# Editing a minibinder against Cerasicoccus gluconokinase

The target was gluconokinase from Cerasicoccus.

Target sequence: MRPALIIGGVCLTGKTTLAHVIQKQANFRVEVIEGDELHTAVAIAKMRAGLPLNEDDREAWRSRIGVRIAQRPSDRLRVITCSALTRFTRDTLRSHGDCQFVFLTIPRALAELRATYRLMAEDEHFFQPAKYASLLDGQYRDLQIPNETETDCQVFDAEAIDADTIASLCLQDLRSD

Starting binder: MVDLTEEEIEELADDLRRKGLKGIRGMSREEVMEVVREMWELLREARRRDGEEVTEEDRERLRRVLRR

Predicted starting complex, target first:
């Protein structure tokens, strides 16, 4: 059985894009699970209102992702997008079943530019390019890039390496004889 | 030491306006120029938090984002 493939990284690193590129390149069934869709209804409402999540919200979220990890389907690879910024979160996910992590990084400056561009593209009332600044500040402050003690992690510079190349490398490592 | 010239700000603002993005659709050219200045300041602030200055690579990042 294949482990769950967790795509991690700060927001705007291209996690969702990579998940779909993996699904497109694979010659076997891939189920893409967007981790953000597994938040509770309360947490989703808070995020839509621009309100911060507390630790109870994050714990519920990690647990709901854990349920999907524990299911272990034999007929498909699960690719789960989840920022998984801290060692604690990664260890929590590991406690639910076998995981392999693909962790994407970009410079903070690029993340901030992408956030601003996204607001301009999606929000008719855009007027404050600093809206994501506090979110990204928290994420980059919390960021614990996986190190060599996390042998189930691969780290990619997503500014330097495109999603097609990362997907190819991930699939190469997942193939079994 | 690295900064945008007024000509670069004008060029980038015109590029951004051509995209027709929802959030800037009703803005004047000067307002979009101010958005470009604010985006550059975000890069400068991000660098300053790490004790660094903006680089030519940061300028190129801004160009790539706005040409999408």
């Amino acid at each position: 059985m294949r482990p769950a493939l967790i795509i991690g990284g700060v927001c705007l690193t291209g996690k969702t894009t990579l998940a779909h590129v993996i699904q497109k390149q694979a010659n076997f069934r891939v189920e893409v699970i967007e981790g953000d869709e597994l938040h509770t209804a309360v947490a989703i409402a808070k995020m839509r209102a621009g309100l911060p999540l507390n630790e109870d919200d994050r714990e519920a979220w990690r647990s709901r992702i854990g349920v999907r990890i524990a299911q272990r389907p034999s007929d498909r690879l699960r690719v789960i997008t989840c920022s998984a910024l801290t060692r604690f979160t990664r260890d929590t996910l590991r406690s639910h079943g076998d995981c392999q992590f693909v962790f994407l990084t970009i410079p903070r400056a690029l993340a901030e530019l992408r956030a601003t561009y996204r607001l301009m593209a999606e929000d008719e009332h855009f007027f404050q390019p600093a809206k994501y600044a506090s979110l990204l500040d928290g994420q980059y402050r919390d960021l614990q890039i996986p190190n060599e003690t996390e042998t189930d992690c691969q780290v990619f510079d997503a500014e330097a390496i495109d999603a097609d190349t990362i997907a190819s490398l991930c699939l190469q490592d997942l193939r079994s004889d | 030491m690295v900064d945008l010239t007024e000509e670069e700000i004008e060029e980038l603002a015109d590029d951004l306006r051509r995209k027709g993005l929802k959030g800037i659709r009703g803005m004047s050219r000067e307002e979009v120029m101010e958005v470009v200045r604010e985006m550059w300041e975000l890069l400068r602030e991000a660098r300053r938090r790490d004790g660094e200055e903006v680089t030519e690579e940061d300028r190129e990042r801004l160009r790539r984002v706005l040409r999408r």

All structures and binding outcomes here were predicted by computation, and none was measured.

## Glu38→Trp

With Glu38→Trp in its second helix, the binder was predicted to bind more tightly than the starting design. Both side chains lay against target Pro129, but an indole probably suited that nonpolar ring better than a carboxylate did. Binder Arg61 also gained a contact with target Leu110. This design became the template for further edits.

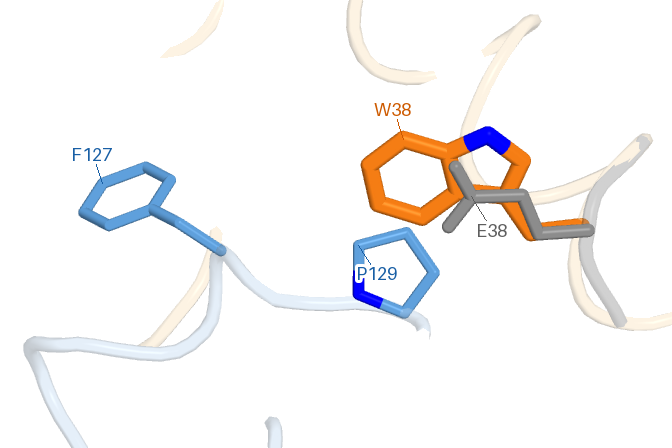
Glu38→Trp, with the old side chain in gray, the new one in orange, and target Phe127 and Pro129 in blue. Dashes in these pictures mark polar contacts in a single prediction; the text counts only contacts that most of the models share.

## Leu43→Met/Asp58→Glu

Leu43→Met/Asp58→Glu was predicted to bind far more weakly than the template and was dropped. In helix 2, Leu43 had rested on target Ala109 and Leu113, while Asp58 in helix 3 only grazed that alanine. The edited binder could not be placed reliably. Longer side chains may have crowded this patch, but neither edit could be blamed alone.

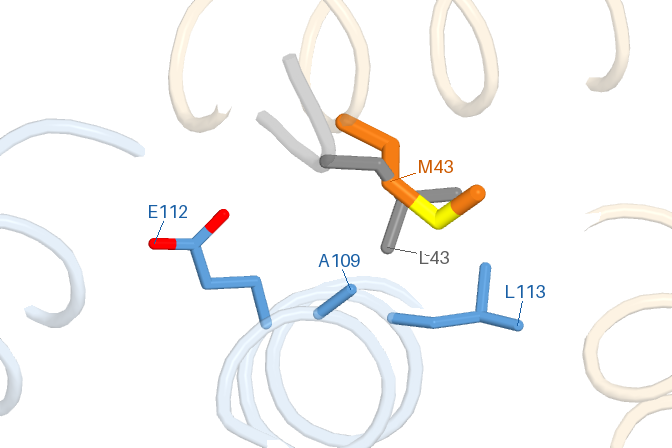
Leu43→Met beside target Ala109, Glu112 and Leu113.

## Arg61→Glu

Arg61→Glu, in helix 3, made predicted binding much weaker, so the template kept its arginine. That side chain had lain along target Pro107 and Leu110 and formed a salt bridge with target Glu159. No dependable complex emerged, plausibly because the edit replaced an attractive charge pair with two acids.

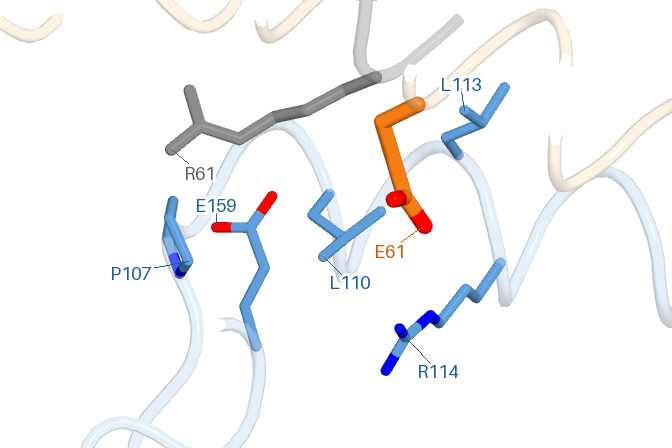
Arg61→Glu with target Pro107, Leu110, Arg114 and Glu159.

## Val2→Ala/Trp38→Glu

The Val2→Ala/Trp38→Glu design was predicted to bind more weakly and was set aside. Binder position 2, in the N-terminal loop, made no consistent target contact as either residue. The restored Glu38 did not hold the contact with target Pro129, and binder Arg61 lost target Leu110. Since this reversed the earlier gain, removing tryptophan was the likelier cause.

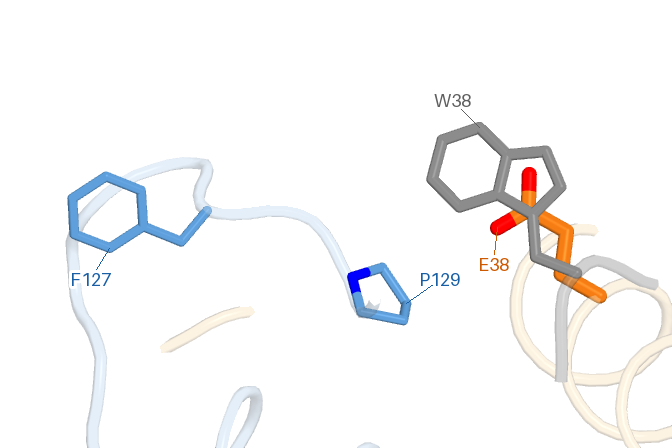
Trp38→Glu near target Phe127 and Pro129.

## Leu16→Met/Leu21→Ala

Predicted binding fell sharply with Leu16→Met/Leu21→Ala, and neither edit was kept. Leu16 in helix 1 had touched target Met120, and Leu21 in the following loop had covered target Tyr117, Met120 and Ala121. The new binding arrangement was uncertain. Alanine probably left that hydrophobic patch poorly covered, although the methionine may also have contributed.

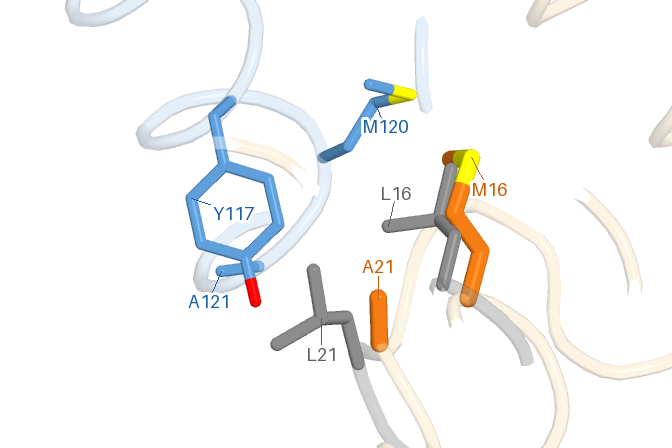
Leu16→Met/Leu21→Ala with target Tyr117, Met120 and Ala121.

## Gly23→Glu/Leu66→Met

Carrying Gly23→Glu/Leu66→Met, the binder was predicted to bind much more weakly, leaving the template unchanged. Gly23 in the binder's loop had made a backbone hydrogen bond with target Met120, whereas Leu66 in helix 3 only brushed target Tyr117. The prediction gave no trustworthy placement. Glycine lets backbones approach closely, which glutamate may have prevented, but the two edits were not separated.

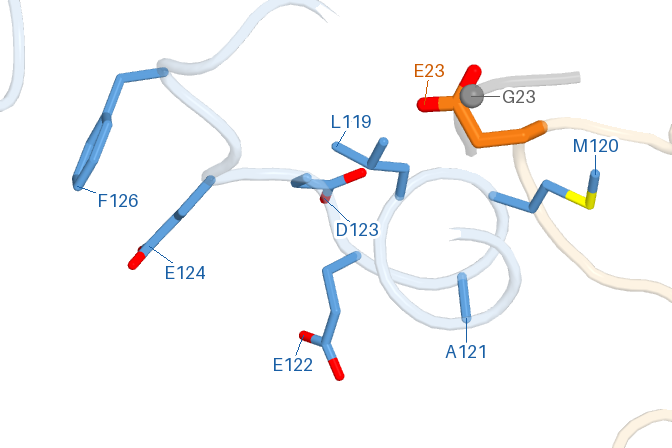
Gly23→Glu among target residues including Met120, Asp123 and Glu124.

## Arg61→His

Arg61→His was predicted to bind more weakly than the template and was not adopted. Its contacts could not be assigned with confidence. Histidine is shorter than arginine and mostly neutral, so it probably could not both span target Pro107 and Leu110 and pair with target Glu159.

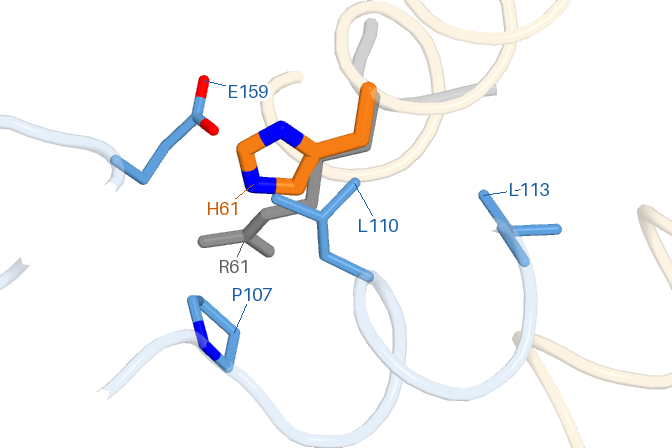
Arg61→His with target Pro107, Leu110, Leu113 and Glu159.

## Val65→Pro

A large loss in predicted binding followed Val65→Pro, which was discarded. Binder Val65 had sat against target Leu113 and Tyr117, and no reliable complex was obtained with proline. Proline lacks the amide hydrogen needed within a helix, so it may have distorted helix 3, which also carried Arg61 and Arg64.

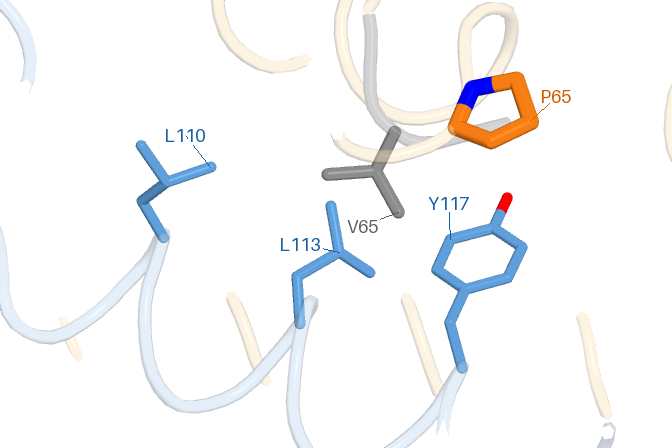
Val65→Pro facing target Leu110, Leu113 and Tyr117.

## Leu21→Ala/Glu57→Gln

Leu21→Ala/Glu57→Gln was predicted to bind more weakly, and the template stood. Binder Ala21 still reached target Met120 but lost Tyr117 and Ala121. Nearby, binder Lys22 lost its backbone hydrogen bond to target Met120, while binder Lys19 gained a hydrogen bond to target Tyr117. In helix 3, Gln57 removed a negative charge close to target Glu159. Those gains apparently did not make up for the poorer fit of the loop.

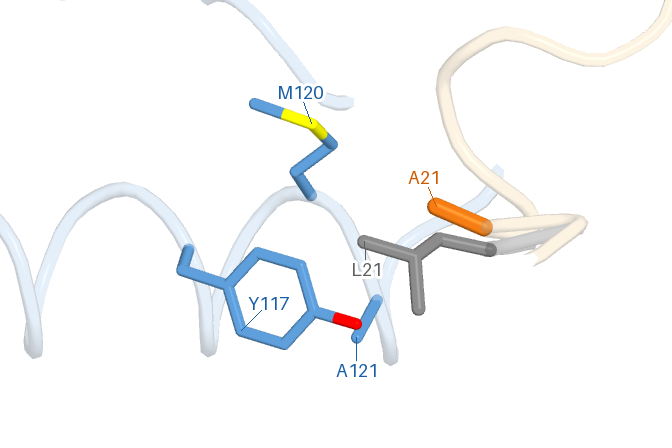
Leu21→Ala over target Tyr117, Met120 and Ala121.

## Lys22→Gln/Arg64→Lys

Weaker binding was predicted for Lys22→Gln/Arg64→Lys, so it was not carried forward. In the binder's loop, Gln22 kept the backbone bond to target Met120 and the contact with Glu124, but no longer touched Glu122. In helix 3, Lys64 lost arginine's salt bridge to target Glu159, suggesting that positive charge alone was not enough to hold that pair. Either loss could have mattered.

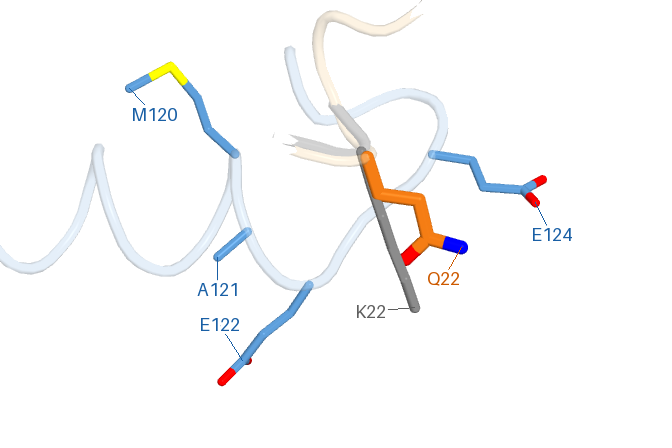
Lys22→Gln beside target Met120, Glu122 and Glu124.

## Gly23→Val

The loop edit Gly23→Val weakened predicted binding and was rejected. Valine touched target Met120, Asp123, Phe126 and Phe127. Binder Val35 and Trp38 also reached target Phe127, and binder Lys22 formed a salt bridge with target Glu124. However, binder positions 22 and 23 both lost their backbone hydrogen bonds to target Met120. The close backbone approach allowed by glycine seemed to be worth more than the added side-chain contacts.

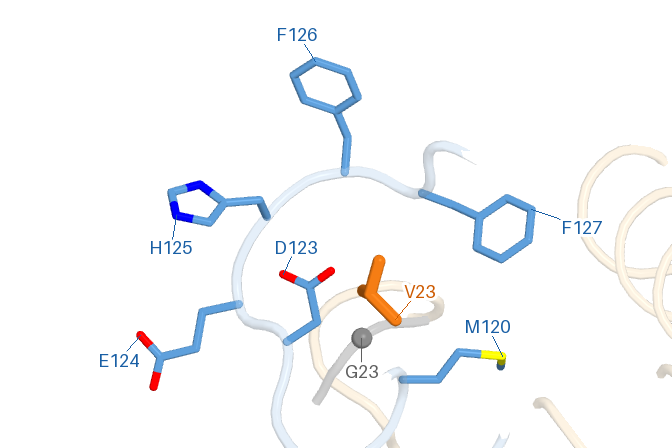
Gly23→Val with target Met120, Asp123, Phe126 and Phe127.

## Leu43→Ala

Leu43→Ala was predicted to bind more tightly and became the template. Where leucine had pressed against target Ala109 and Leu113, alanine only skimmed them. One turn along helix 2, Ala46 gained contact with target Arg108, although binder Lys22 lost its backbone bond to target Met120. A smaller side chain may have let the helix settle closer, consistent with the poor result of the earlier design containing Met43.

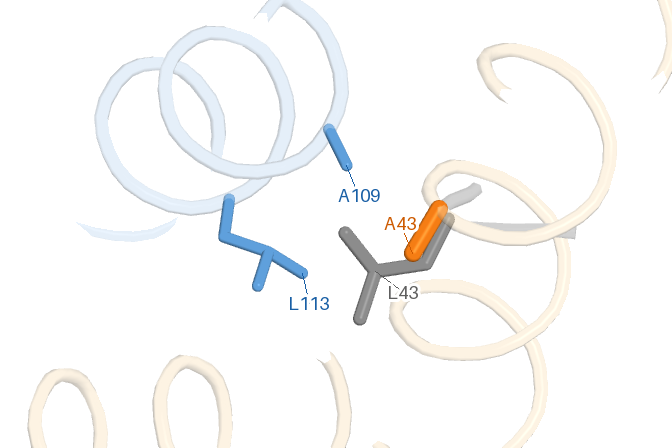
Leu43→Ala opposite target Ala109 and Leu113.

## Arg61→Glu on the Ala43 template

On the updated template, Arg61→Glu was again predicted to bind far more weakly and was dropped. This time binder Glu61 could be placed, touching target Leu110 and Leu113 and pairing with target Arg114. But target Glu159 lost its salt bridges to binder positions 61 and 64, and binder Val65 lost target Leu113. The new charge pair apparently could not replace the original anchoring of helix 3.

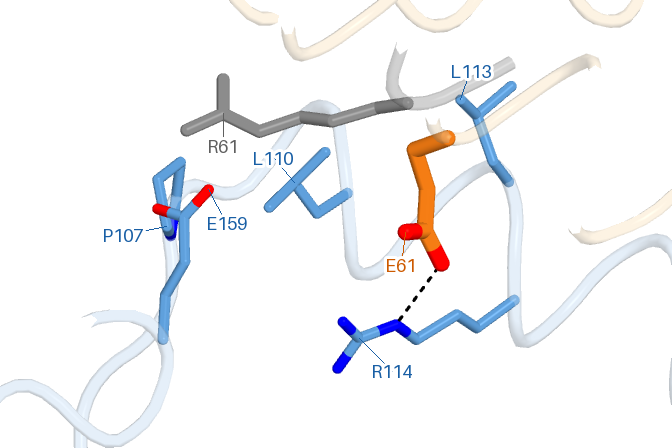
Arg61→Glu with target Leu110, Leu113, Arg114 and Glu159.

## Asp58→Asn

Much weaker binding was predicted for Asp58→Asn, and the template retained aspartate. This helix 3 residue had made only glancing contact with target Ala109 and Leu113, yet the edited binder had no well-defined position on the target. The contacts did not explain the loss. The result did suggest that Asp58→Glu could have contributed to the earlier decline alongside Leu43→Met.

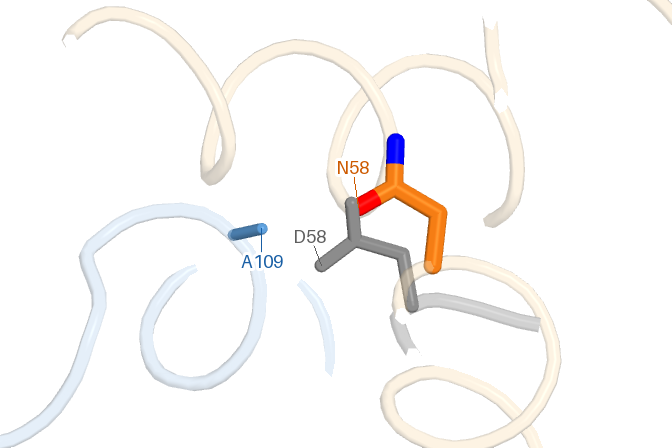
Asp58→Asn, overlaid on the template's pose, near target Ala109.

## Leu42→Val/Asp50→Glu

With Leu42→Val/Asp50→Glu, both in helix 2, the binder was predicted to bind more tightly, and both edits entered the template. Leu42 had scarcely reached target Glu112 and Thr116, whereas valine nestled against target Glu112 and Leu113. Asp50 had lacked a steady partner, but the longer glutamate met target Arg108, though without a salt bridge. Binder Trp38, Ala43 and Ala46 gained contacts with target Phe127, Leu113 and Glu112, respectively. The whole helix appeared better seated, an effect that could not be assigned to either edit alone.

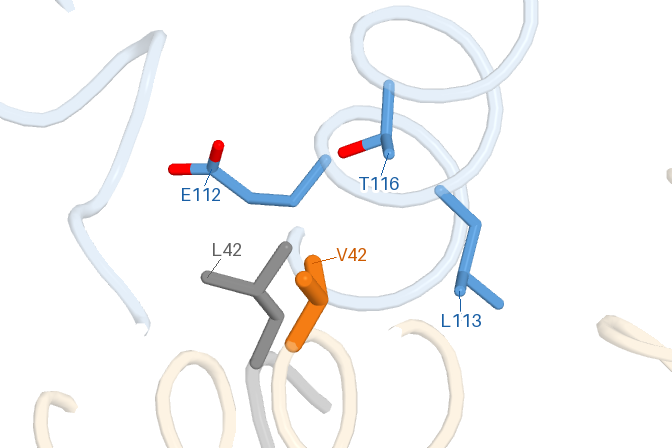
Leu42→Val with target Glu112, Leu113 and Thr116.

## Met27→Leu

Met27→Leu left predicted binding about the same, and the template kept methionine. In the binder's loop, Met27 had leaned on target Phe127, which leucine touched only lightly. That contact seemed to tolerate a different hydrophobic shape.

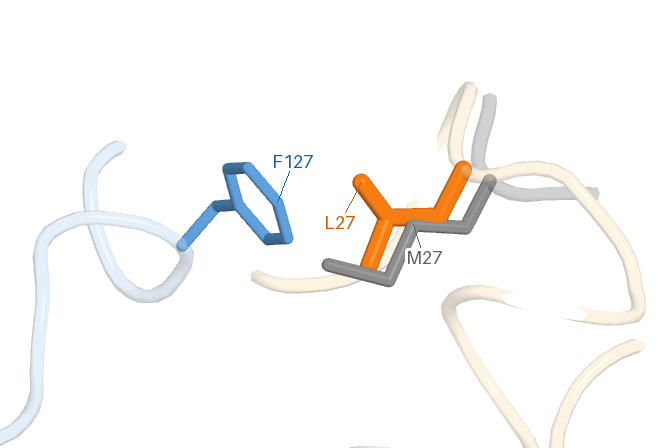
Met27→Leu next to target Phe127.

## Glu38→Trp/Leu42→Val/Leu43→Ala/Asp50→Glu

The best design combined Glu38→Trp/Leu42→Val/Leu43→Ala/Asp50→Glu, all in helix 2. It was predicted to bind far more tightly than the starting binder, with a confidently modelled interface.

Final binder: MVDLTEEEIEELADDLRRKGLKGIRGMSREEVMEVVRWMWEVAREARRREGEEVTEEDRERLRRVLRR

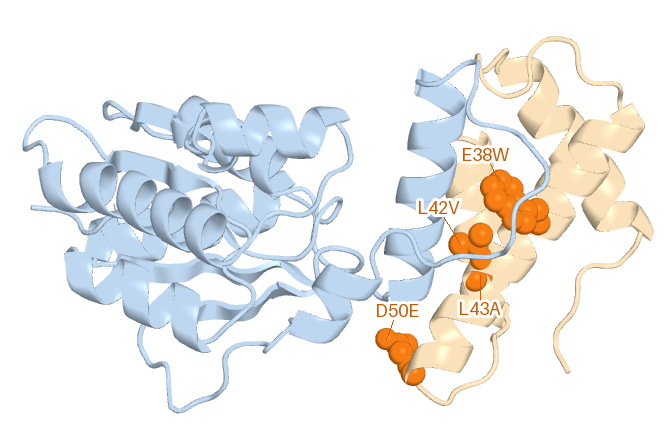
The final complex, with the target in pale blue, the binder in pale orange and the side chains changed from the start as orange spheres.

## What the predictions favored

The predictions favored hydrophobic cover for target Leu113, Tyr117 and Met120, supplied by binder residues including Leu21, Met39 and Val65. Along helix 2, they preferred a large aromatic at position 38, where tryptophan finally contacted target Thr116, Phe126, Phe127 and Tyr132, and a small side chain at 43. Compact Val42 and longer Glu50 were favored as a pair.

Polar contacts flanked this core. Binder Gly23 made a backbone hydrogen bond to target Met120, binder Arg25 paired with target Glu124, and binder Arg61 and Arg64 both paired with target Glu159.

The single binder edits to avoid were glutamate or histidine at 61, valine at 23, proline at 65 and, for reasons the contacts left open, asparagine at 58. Designs that shortened Leu21 or swapped Arg64 for lysine were also predicted to bind more weakly, though those edits were only tried alongside others.